Target: LexA family protein, from *Streptomyces*
Target sequence: MVRSKHDYLTANQQQLLRGIRQWIAEHGEAPTVKELTECGPLNSQSSVHYQLRELEAKGAIVRERYTARGIRLR
Starting binder, the first template: GYLDDLEDLLDEVKEIINSEDFEEFDRRRGEYSKRVTALIRAVASSPSAGSSSAREALRLLRIALSQLTADPREFDEFVVTYALEDALDALKA

Computed backbone of the complex, before any changes:
């Protein structure tokens, strides 16, 4: 099995990251936390916010702090 | 003063977000916008308004106001908290 940098992400984190990539591909801009919550599988904005913070800490994304559409893919 | 007012506003916004009562947040957006506007005016009229700290705080308060007055589909309540927190930190520095 080939190890990838996403092996350290939880299942929810991997799903969230895929959802972000898909949203950007479909819409040409970053999703908001509200939009990510509506898409699932996380059921609350607080859960999405926590997982985004974890993704950023693990280096999977970068966030611009003062905008609703601040998620950037690495 | 405006520091206490900013702290009170930040505490209220965080409490609503922690309870995930985003409908209540939507109902209060007008009130919060007025309070942020008052904070902007207070900081801009203060003796230290020309300082780098005050200019940074004003920039951040205007970001919070922009979010509070945005289309509901285009704003993020957490961005409001980040901007208010950082403005408070700038004013306390």
């Amino acid at each position: 099995m080939v190890r990838s940098k996403h092996d350290y992400l939880t299942a929810n984190q991997q799903q969230l990251l895929r959802g972000i990539r898909q949203w950007i591909a479909e819409h040409g801009e970053a999703p908001t936390v509200k939009e990510l919550t509506e898409c699932g599988p996380l059921n609350s904005q607080s859960s999405v916010h926590y997982q985004l913070r974890e993704l950023e800490a693990k280096g999977a994304i970068v966030r611009e702090r003062y905008t609703a559409r601040g998620i950037r893919l690495r | 003063g405006y520091l206490d007012d900013l702290e009170d506003l930040l505490d209220e916004v965080k409490e609503i977000i922690n309870s995930e009562d985003f409908e209540e947040f939507d109902r209060r957006r007008g009130e919060y916008s007025k309070r942020v506007t008052a904070l902007i005016r207070a900081v801009a009229s203060s003796p230290s308004a020309g300082s780098s700290s005050a200019r940074e705080a004003l920039r951040l308060l205007r970001i919070a106001l922009s979010q509070l007055t945005a289309d509901p589909r285009e704003f993020d309540e957490f961005v409001v908290t980040y901007a208010l927190e950082d403005a408070l930190d700038a004013l306390k520095a």

Every effect described here is computed, not measured: the structures are predicted, and the outcomes come from scoring their binding interfaces.

### Step 1: Lys34Ser

The substitution Lys34Ser, on the binder's helix 2, is predicted to be neutral, so the template stays as it is. Neither the lysine nor the serine has a steady contact with the target. Swapping a long charged side chain for a small polar one probably matters little where nothing on the target is in reach.

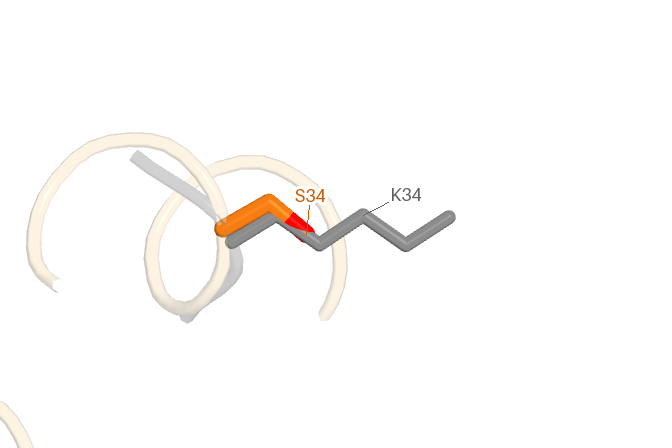
Close-up of Lys34Ser, with the old side chain in gray and the new one in orange; no target residue is close enough to be drawn in blue. Each close-up shows one of several predicted models, with close polar atoms joined by dashes; the discussion ignores those that don't recur across predictions.

### Step 2: Phe22Thr

Phe22Thr, also on helix 2, is predicted to impair binding, and the template is kept. Phe22 lies against the target's Gln45, whereas Thr22 makes only marginal contact with it. The backbone hydrogen bond from the binder's Phe75 to the target's Lys34 disappears as well. Threonine is probably too small to cover the surface that the aromatic ring covers.

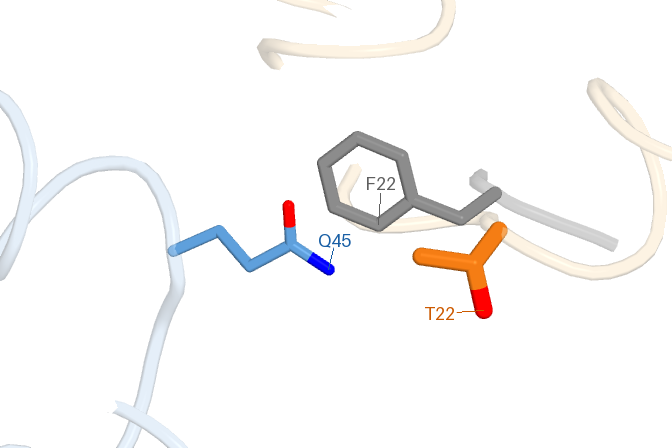
Close-up of Phe22Thr beside the target's Gln45.

### Step 3: Glu23Ala + Phe78Gln + Thr81Ser

Together, Glu23Ala on helix 2 and Phe78Gln and Thr81Ser on helix 4 are predicted to strengthen binding, and the trio becomes part of the template. Residues 23 and 81 have no steady target contact before or after. Phe78 packs against the target's His49, a contact that Gln78 mostly gives up.

The gains appear elsewhere on the binder: Glu20 now packs against the target's Ser46, Arg73 makes a backbone hydrogen bond to Thr32, and Phe75 packs against Lys34, while Pro72 loses its backbone hydrogen bond to Lys34. The contacts do not show which of the three substitutions is responsible.

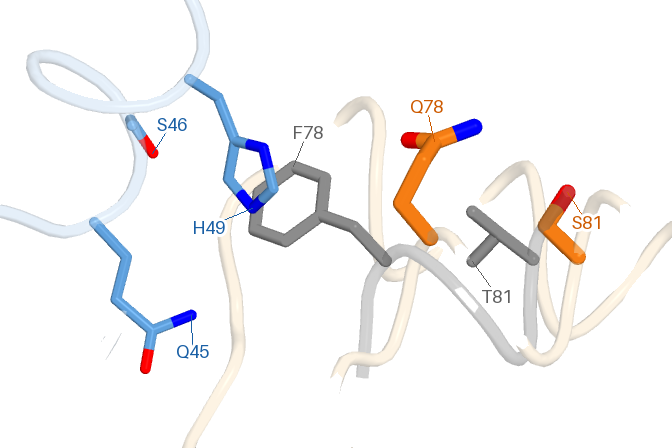
Close-up of Phe78Gln and Thr81Ser near the target's Gln45, Ser46 and His49.

### Step 4: Glu74Arg + Phe75Lys + Glu77Gln

The combination of Glu74Arg, Phe75Lys and Glu77Gln is computed to be strongly unfavorable, and the template does not change. In the template, loop residue Glu74 forms a salt bridge with the target's Arg69, although it also sits near the like-charged Glu35. Phe75 packs against Lys34, and Glu77, on helix 4, pairs with Lys34 and hydrogen-bonds to Gln45.

The variant has no reliably predicted placement, so its new contacts cannot be read. A likely reason is charge: the set removes two acids and adds two bases opposite a basic stretch of the target. The three effects cannot be separated.

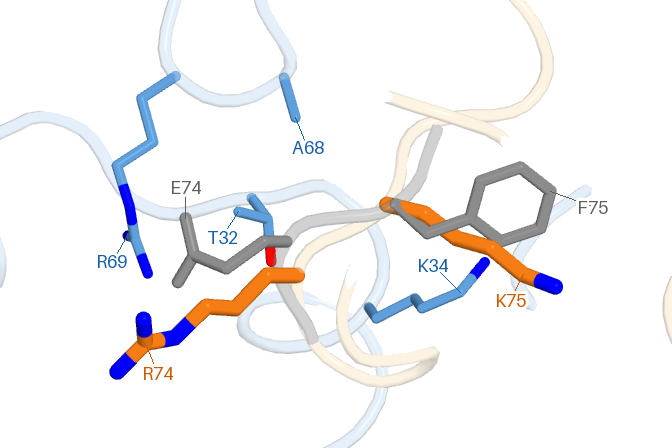
Close-up of Glu74Arg and Phe75Lys, laid onto the earlier design's pose, near the target's Thr32, Lys34, Ala68 and Arg69.

### Step 5: Asp71Gly

Asp71Gly, in the loop before helix 4, is predicted to be beneficial and is carried forward in the template. Residue 71 has no steady target contact in either form. The one change seen is nearby, where the binder's Arg73 now packs against the target's Glu38. Losing a negative charge close to Arg73 may leave it freer to engage that acid, but the contacts do not prove this.

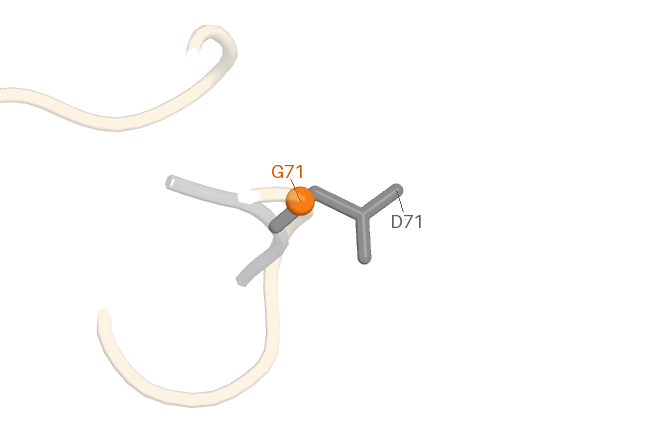
Close-up of Asp71Gly; no target residue is close enough to be drawn.

### Step 6: Asp86Tyr

On helix 4, Asp86Tyr is predicted to weaken binding, and the template stands. Asp86 forms a salt bridge with the target's Arg65 and both hydrogen-bonds to and packs against Tyr66. Tyr86 still packs against both residues but makes neither polar contact. The aromatic surface apparently does not make up for the lost negative charge facing Arg65.

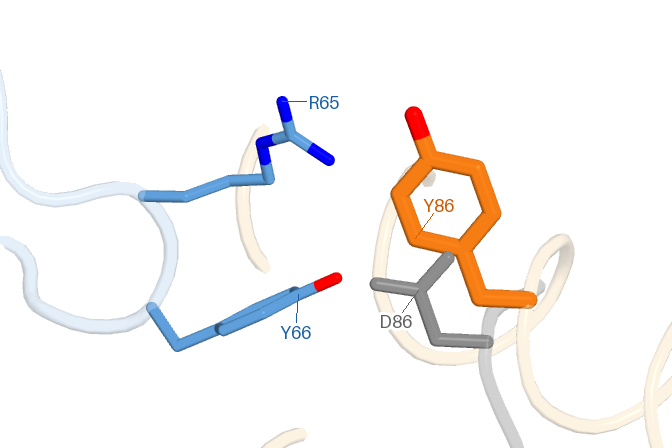
Close-up of Asp86Tyr with the target's Arg65 and Tyr66.

### Step 7: Glu20Asp

Glu20Asp, in the loop just before helix 2, is computed to be strongly unfavorable, so the template is unchanged. Glu20 hydrogen-bonds to the target's Ser46 and packs against it. Asp20 keeps the hydrogen bond but loses the packing, and the binder's Glu77 loses its hydrogen bond to Gln45. The charge is the same, so the shorter side chain is the likely problem.

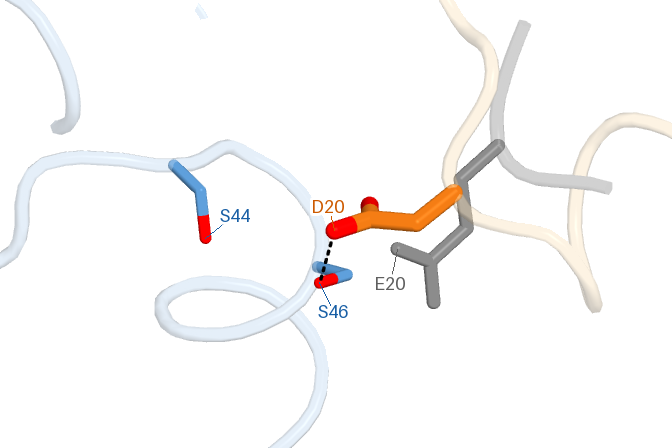
Close-up of Glu20Asp near the target's Ser44 and Ser46.

### Step 8: Glu20Lys + Glu77Asn + Tyr82Phe

Glu20Lys, Glu77Asn and Tyr82Phe together are predicted to be highly deleterious, and the template is retained. They replace the Glu20 contacts with Ser46, the Glu77 contacts with Lys34 and Gln45, and the packing of Tyr82, on helix 4, against the target's Arg65.

No trustworthy position is predicted for the variant, so what replaces these contacts is unknown. Losing the negative charge opposite Lys34 is a plausible contributor, though the combination does not isolate it.

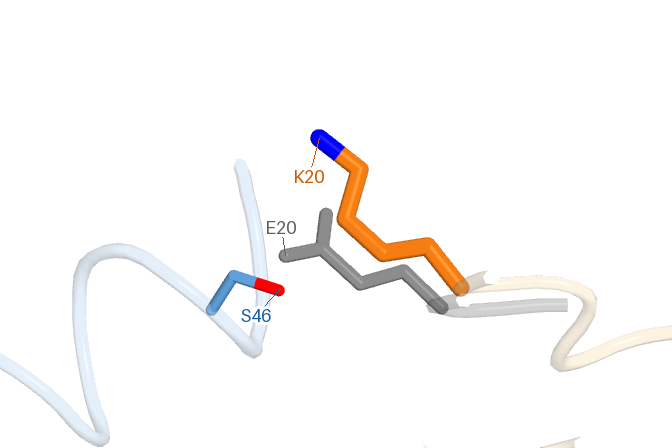
Close-up of Glu20Lys, laid onto the earlier design's pose, near the target's Ser46.

### Step 9: Leu60Glu + Arg73Tyr + Glu77Asp

With Leu60Glu, Arg73Tyr and Glu77Asp introduced at once, binding is predicted to be severely impaired; the template remains. Leu60, on helix 3, packs against the target's Tyr66. Arg73 makes a backbone hydrogen bond to Thr32, packs against Glu35 and Glu38, and forms a salt bridge with Glu38. Glu77 holds Lys34 and Gln45.

The new complex is not predicted with any certainty. Part of the cost may come from putting a charged group where an apolar one met an aromatic ring, but no single substitution can be blamed.

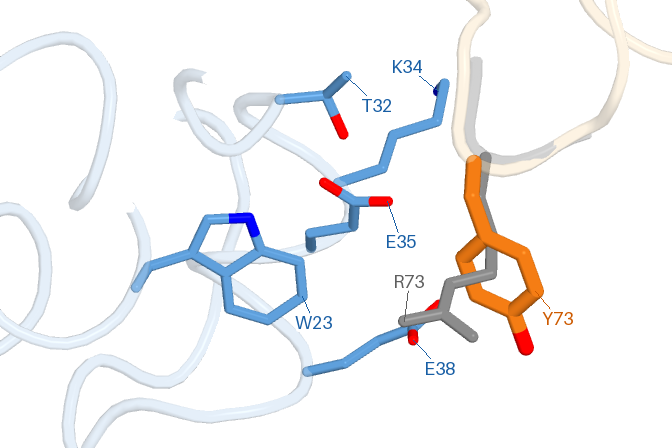
Close-up of Arg73Tyr, laid onto the earlier design's pose, near the target's Trp23, Thr32, Lys34, Glu35 and Glu38.

### Step 10: Glu20Asn + Phe22Glu + Arg73Glu

The set Glu20Asn, Phe22Glu and Arg73Glu is predicted to weaken binding greatly, and the template is not replaced. Asn20 has little left of the contact with Ser46. Glu22 still packs against Gln45 and adds a hydrogen bond to it. Glu73 keeps the backbone hydrogen bond to Thr32, but its side chain now sits near Glu35 and Glu38.

The binder's Glu77 also loses its hydrogen bond to Gln45. Repulsion between Glu73 and the two target acids is a likely part of the loss, alongside the other changes.

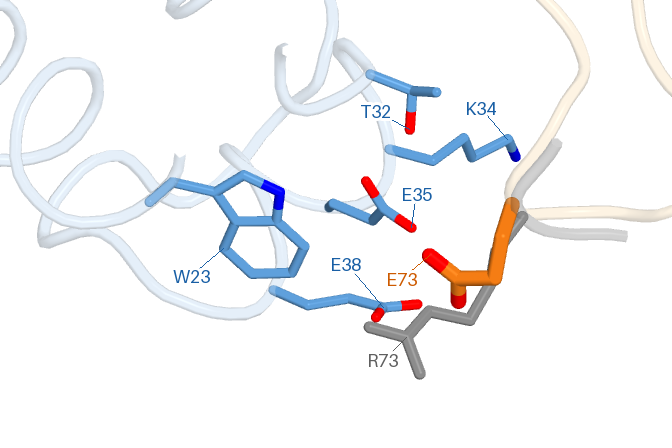
Close-up of Arg73Glu near the target's Trp23, Thr32, Lys34, Glu35 and Glu38.

### Step 11: Phe22Tyr + Glu74Gln + Asp86Phe

Phe22Tyr, Glu74Gln and Asp86Phe are, as a group, predicted to impair binding, and the template carries on unaltered. Tyr22 packs against Gln45 much as phenylalanine does. Gln74 trades the salt bridge with Arg69 for a hydrogen bond. Phe86 packs against Arg65 and Tyr66 without the salt bridge or hydrogen bond of Asp86. The loss of two negative charges facing target arginines fits the result, but the shares are not resolved.

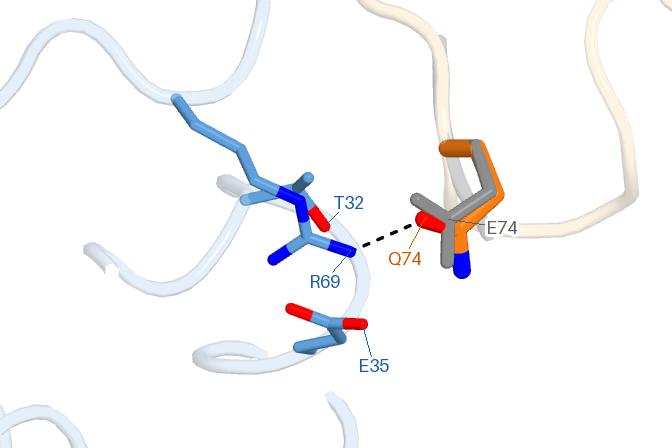
Close-up of Glu74Gln near the target's Thr32, Glu35 and Arg69.

### Step 12: Glu77Asp

Taken alone, Glu77Asp is computed to be very unfavorable, and the template keeps its glutamate. Glu77 forms a salt bridge with the target's Lys34 and a hydrogen bond to Gln45. With aspartate, the predicted complex is too uncertain to read contacts from. Since the charge is preserved, the shorter side chain may simply not reach both partners.

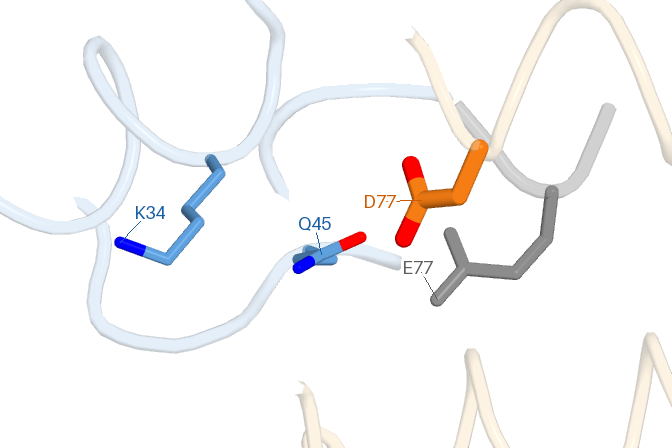
Close-up of Glu77Asp near the target's Lys34 and Gln45.

### Step 13: Phe22Leu

Phe22Leu is predicted to be strongly deleterious, and the template stays put. Leu22 still packs against Gln45, so the direct contact survives in some form. Away from the site, Arg73 loses its backbone hydrogen bond to Thr32 and its packing against Glu38, and Glu74 no longer sits near Glu35. Leucine is apolar too, which suggests that the size or aromatic character of phenylalanine matters here.

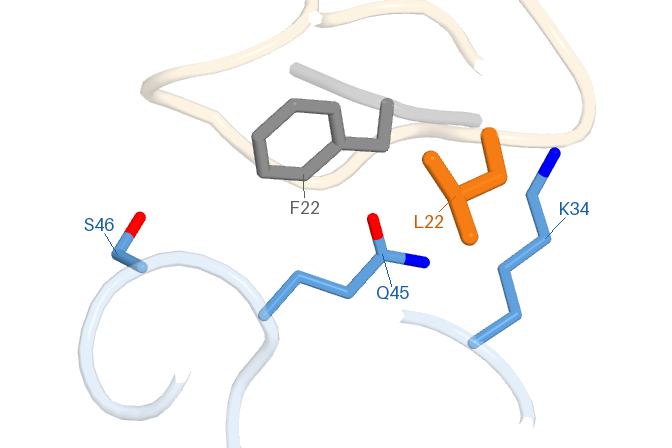
Close-up of Phe22Leu near the target's Lys34, Gln45 and Ser46.

### Step 14: Ser33Ala

Ser33Ala, on helix 2, is predicted to improve binding and enters the template. Neither serine nor alanine has a steady contact with the target, and no other contact changes. The interface therefore offers no explanation for the gain.

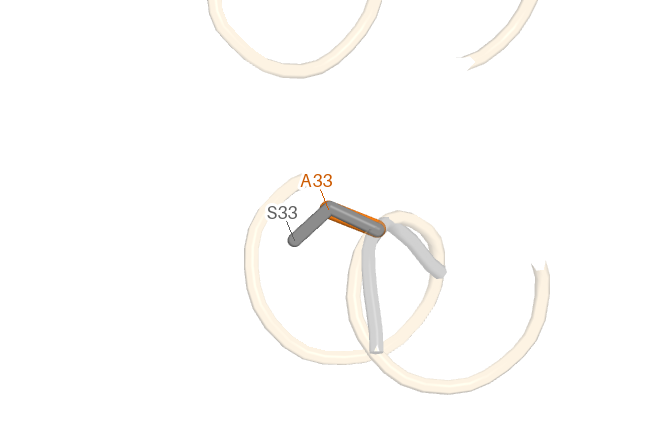
Close-up of Ser33Ala; no target residue is close enough to be drawn.

### Step 15: Phe22Thr + Lys34Ser + Lys92Arg

Phe22Thr, Lys34Ser and Lys92Arg in combination are predicted to weaken binding sharply, leaving the template as it was. Residues 34 and 92 have no steady target contact in either form. Thr22 loses the packing against Gln45, Arg73 its packing against Glu38, and Glu77 its hydrogen bond to Gln45. The small threonine is the likeliest source of the loss, although the three were changed together.

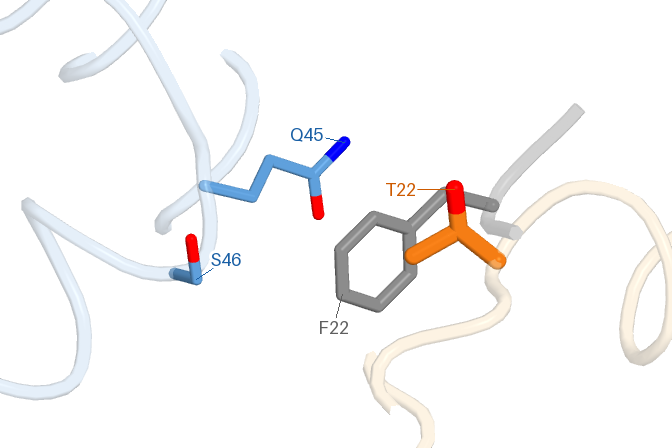
Close-up of Phe22Thr near the target's Gln45 and Ser46.

### Step 16: Glu77Arg

Glu77Arg is predicted to be severely deleterious, and the template is kept. The glutamate's salt bridge with Lys34 and hydrogen bond to Gln45 have no readable replacement, because the new pose is not predicted reliably. Arginine would bring a positive charge towards the target's lysine, so repulsion is the probable reason.

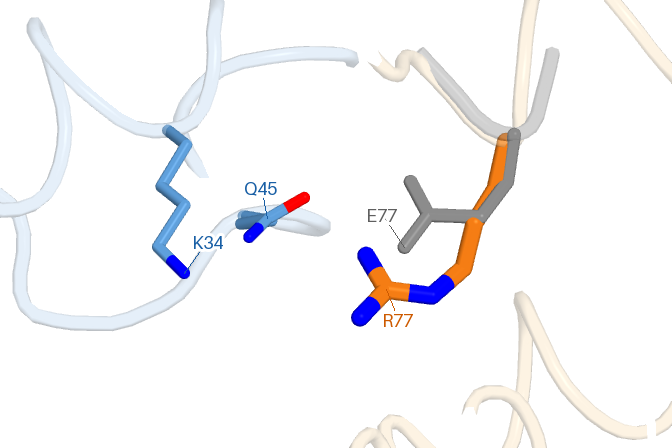
Close-up of Glu77Arg near the target's Lys34 and Gln45.

### Step 17: Glu15Lys + Phe22Asn + Ala23Ser

Glu15Lys on helix 1, with Phe22Asn and Ala23Ser on helix 2, is computed to be highly unfavorable, and the template holds. Residues 15 and 23 have no steady target contact. Asn22 gains much: its side chain hydrogen-bonds to the backbone of Asn43 and Gln45, its own backbone hydrogen-bonds to Gln45, and it packs against Ser44 and Gln45.

Elsewhere, Ile17 packs against His49, Glu20 hydrogen-bonds to Ser44, and Asp26 forms a salt bridge with Lys34. Arg73, however, loses its contacts with Thr32 and Glu38. The new polar contacts apparently do not repay what the aromatic ring and Arg73 provided.

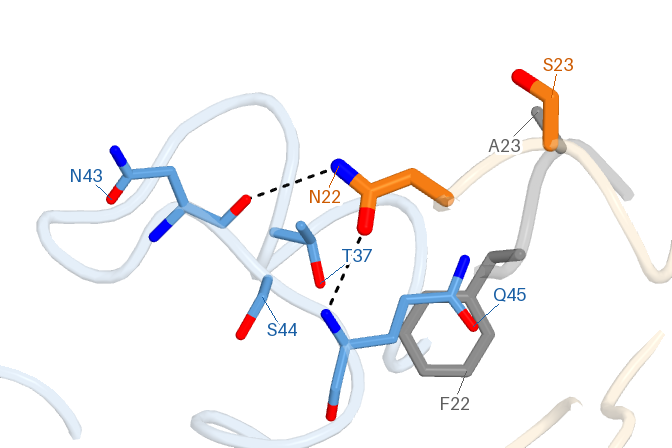
Close-up of Phe22Asn and Ala23Ser, with the old binder laid onto the new pose, near the target's Thr37, Asn43, Ser44 and Gln45.

### Step 18: Lys34Ser

Lys34Ser, now tried on the current template, is again predicted to be neutral, and the template is unchanged. As before, neither side chain steadily touches the target, which fits a position outside the interface.

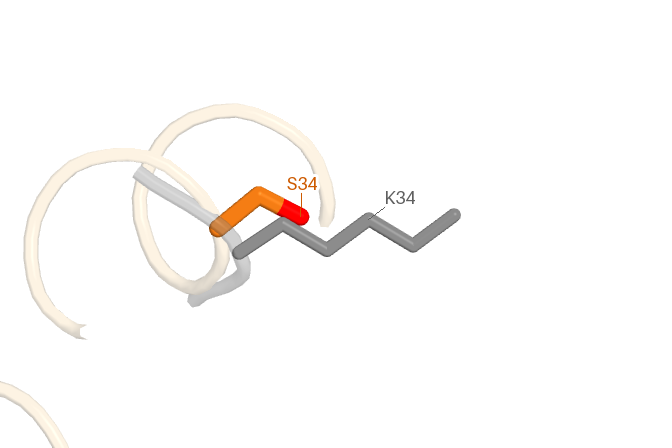
Close-up of Lys34Ser on the later template; no target residue is close enough to be drawn.

### The final design

The best design overall is the template from step 14, carrying Glu23Ala, Phe78Gln, Thr81Ser, Asp71Gly and Ser33Ala. It is predicted to bind far better than the starting design, and its interface is predicted with confidence.

Final binder: GYLDDLEDLLDEVKEIINSEDFAEFDRRRGEYAKRVTALIRAVASSPSAGSSSAREALRLLRIALSQLTAGPREFDEQVVSYALEDALDALKA

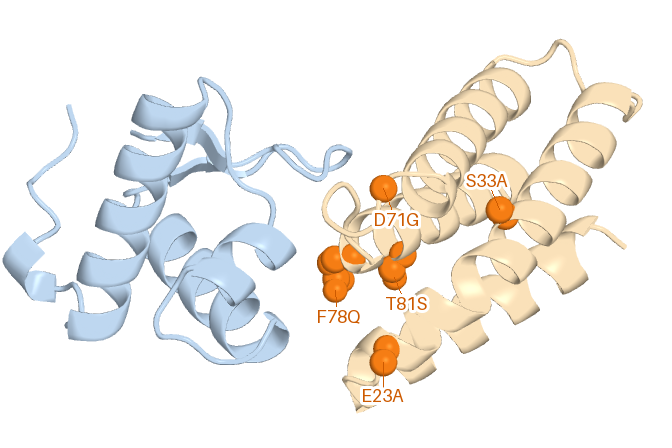
The whole final complex, with the target in pale blue, the binder in pale orange, and the side chains that differ from the start as orange spheres.

### What this target wants from a binder

The predictions favor acids of the right length at two positions. Glu77 faces the target's Lys34 and Gln45, and both the shorter aspartate and the oppositely charged arginine are costly there on their own. Glu20 meets Ser46, and aspartate alone is again a poor substitute. Asp86 should stay acidic to pair with Arg65 and Tyr66, since tyrosine packs there but is still predicted to be worse.

Position 22 favors phenylalanine against Gln45. Threonine and leucine each fall short alone, and extra hydrogen bonds from glutamate or asparagine do not rescue the combinations containing them. Tyrosine keeps the packing, but was tried only alongside other changes.

Other lessons are less certain because they rest on combinations. Arg73 suits the acidic Glu35 and Glu38, so an acid there looks unwise. Glu74 appears useful opposite Arg69, and Leu60 offers an apolar surface to Tyr66.

Away from direct contact, Gly71 and Ala33 are each predicted to help, the latter for no visible reason, while Lys34 of the binder tolerates serine. The packing of Phe78 against His49 seems dispensable, at least alongside Glu23Ala and Thr81Ser. Overall, the predictions favor keeping the charge pairs and the ring at position 22, and looking for gains around them.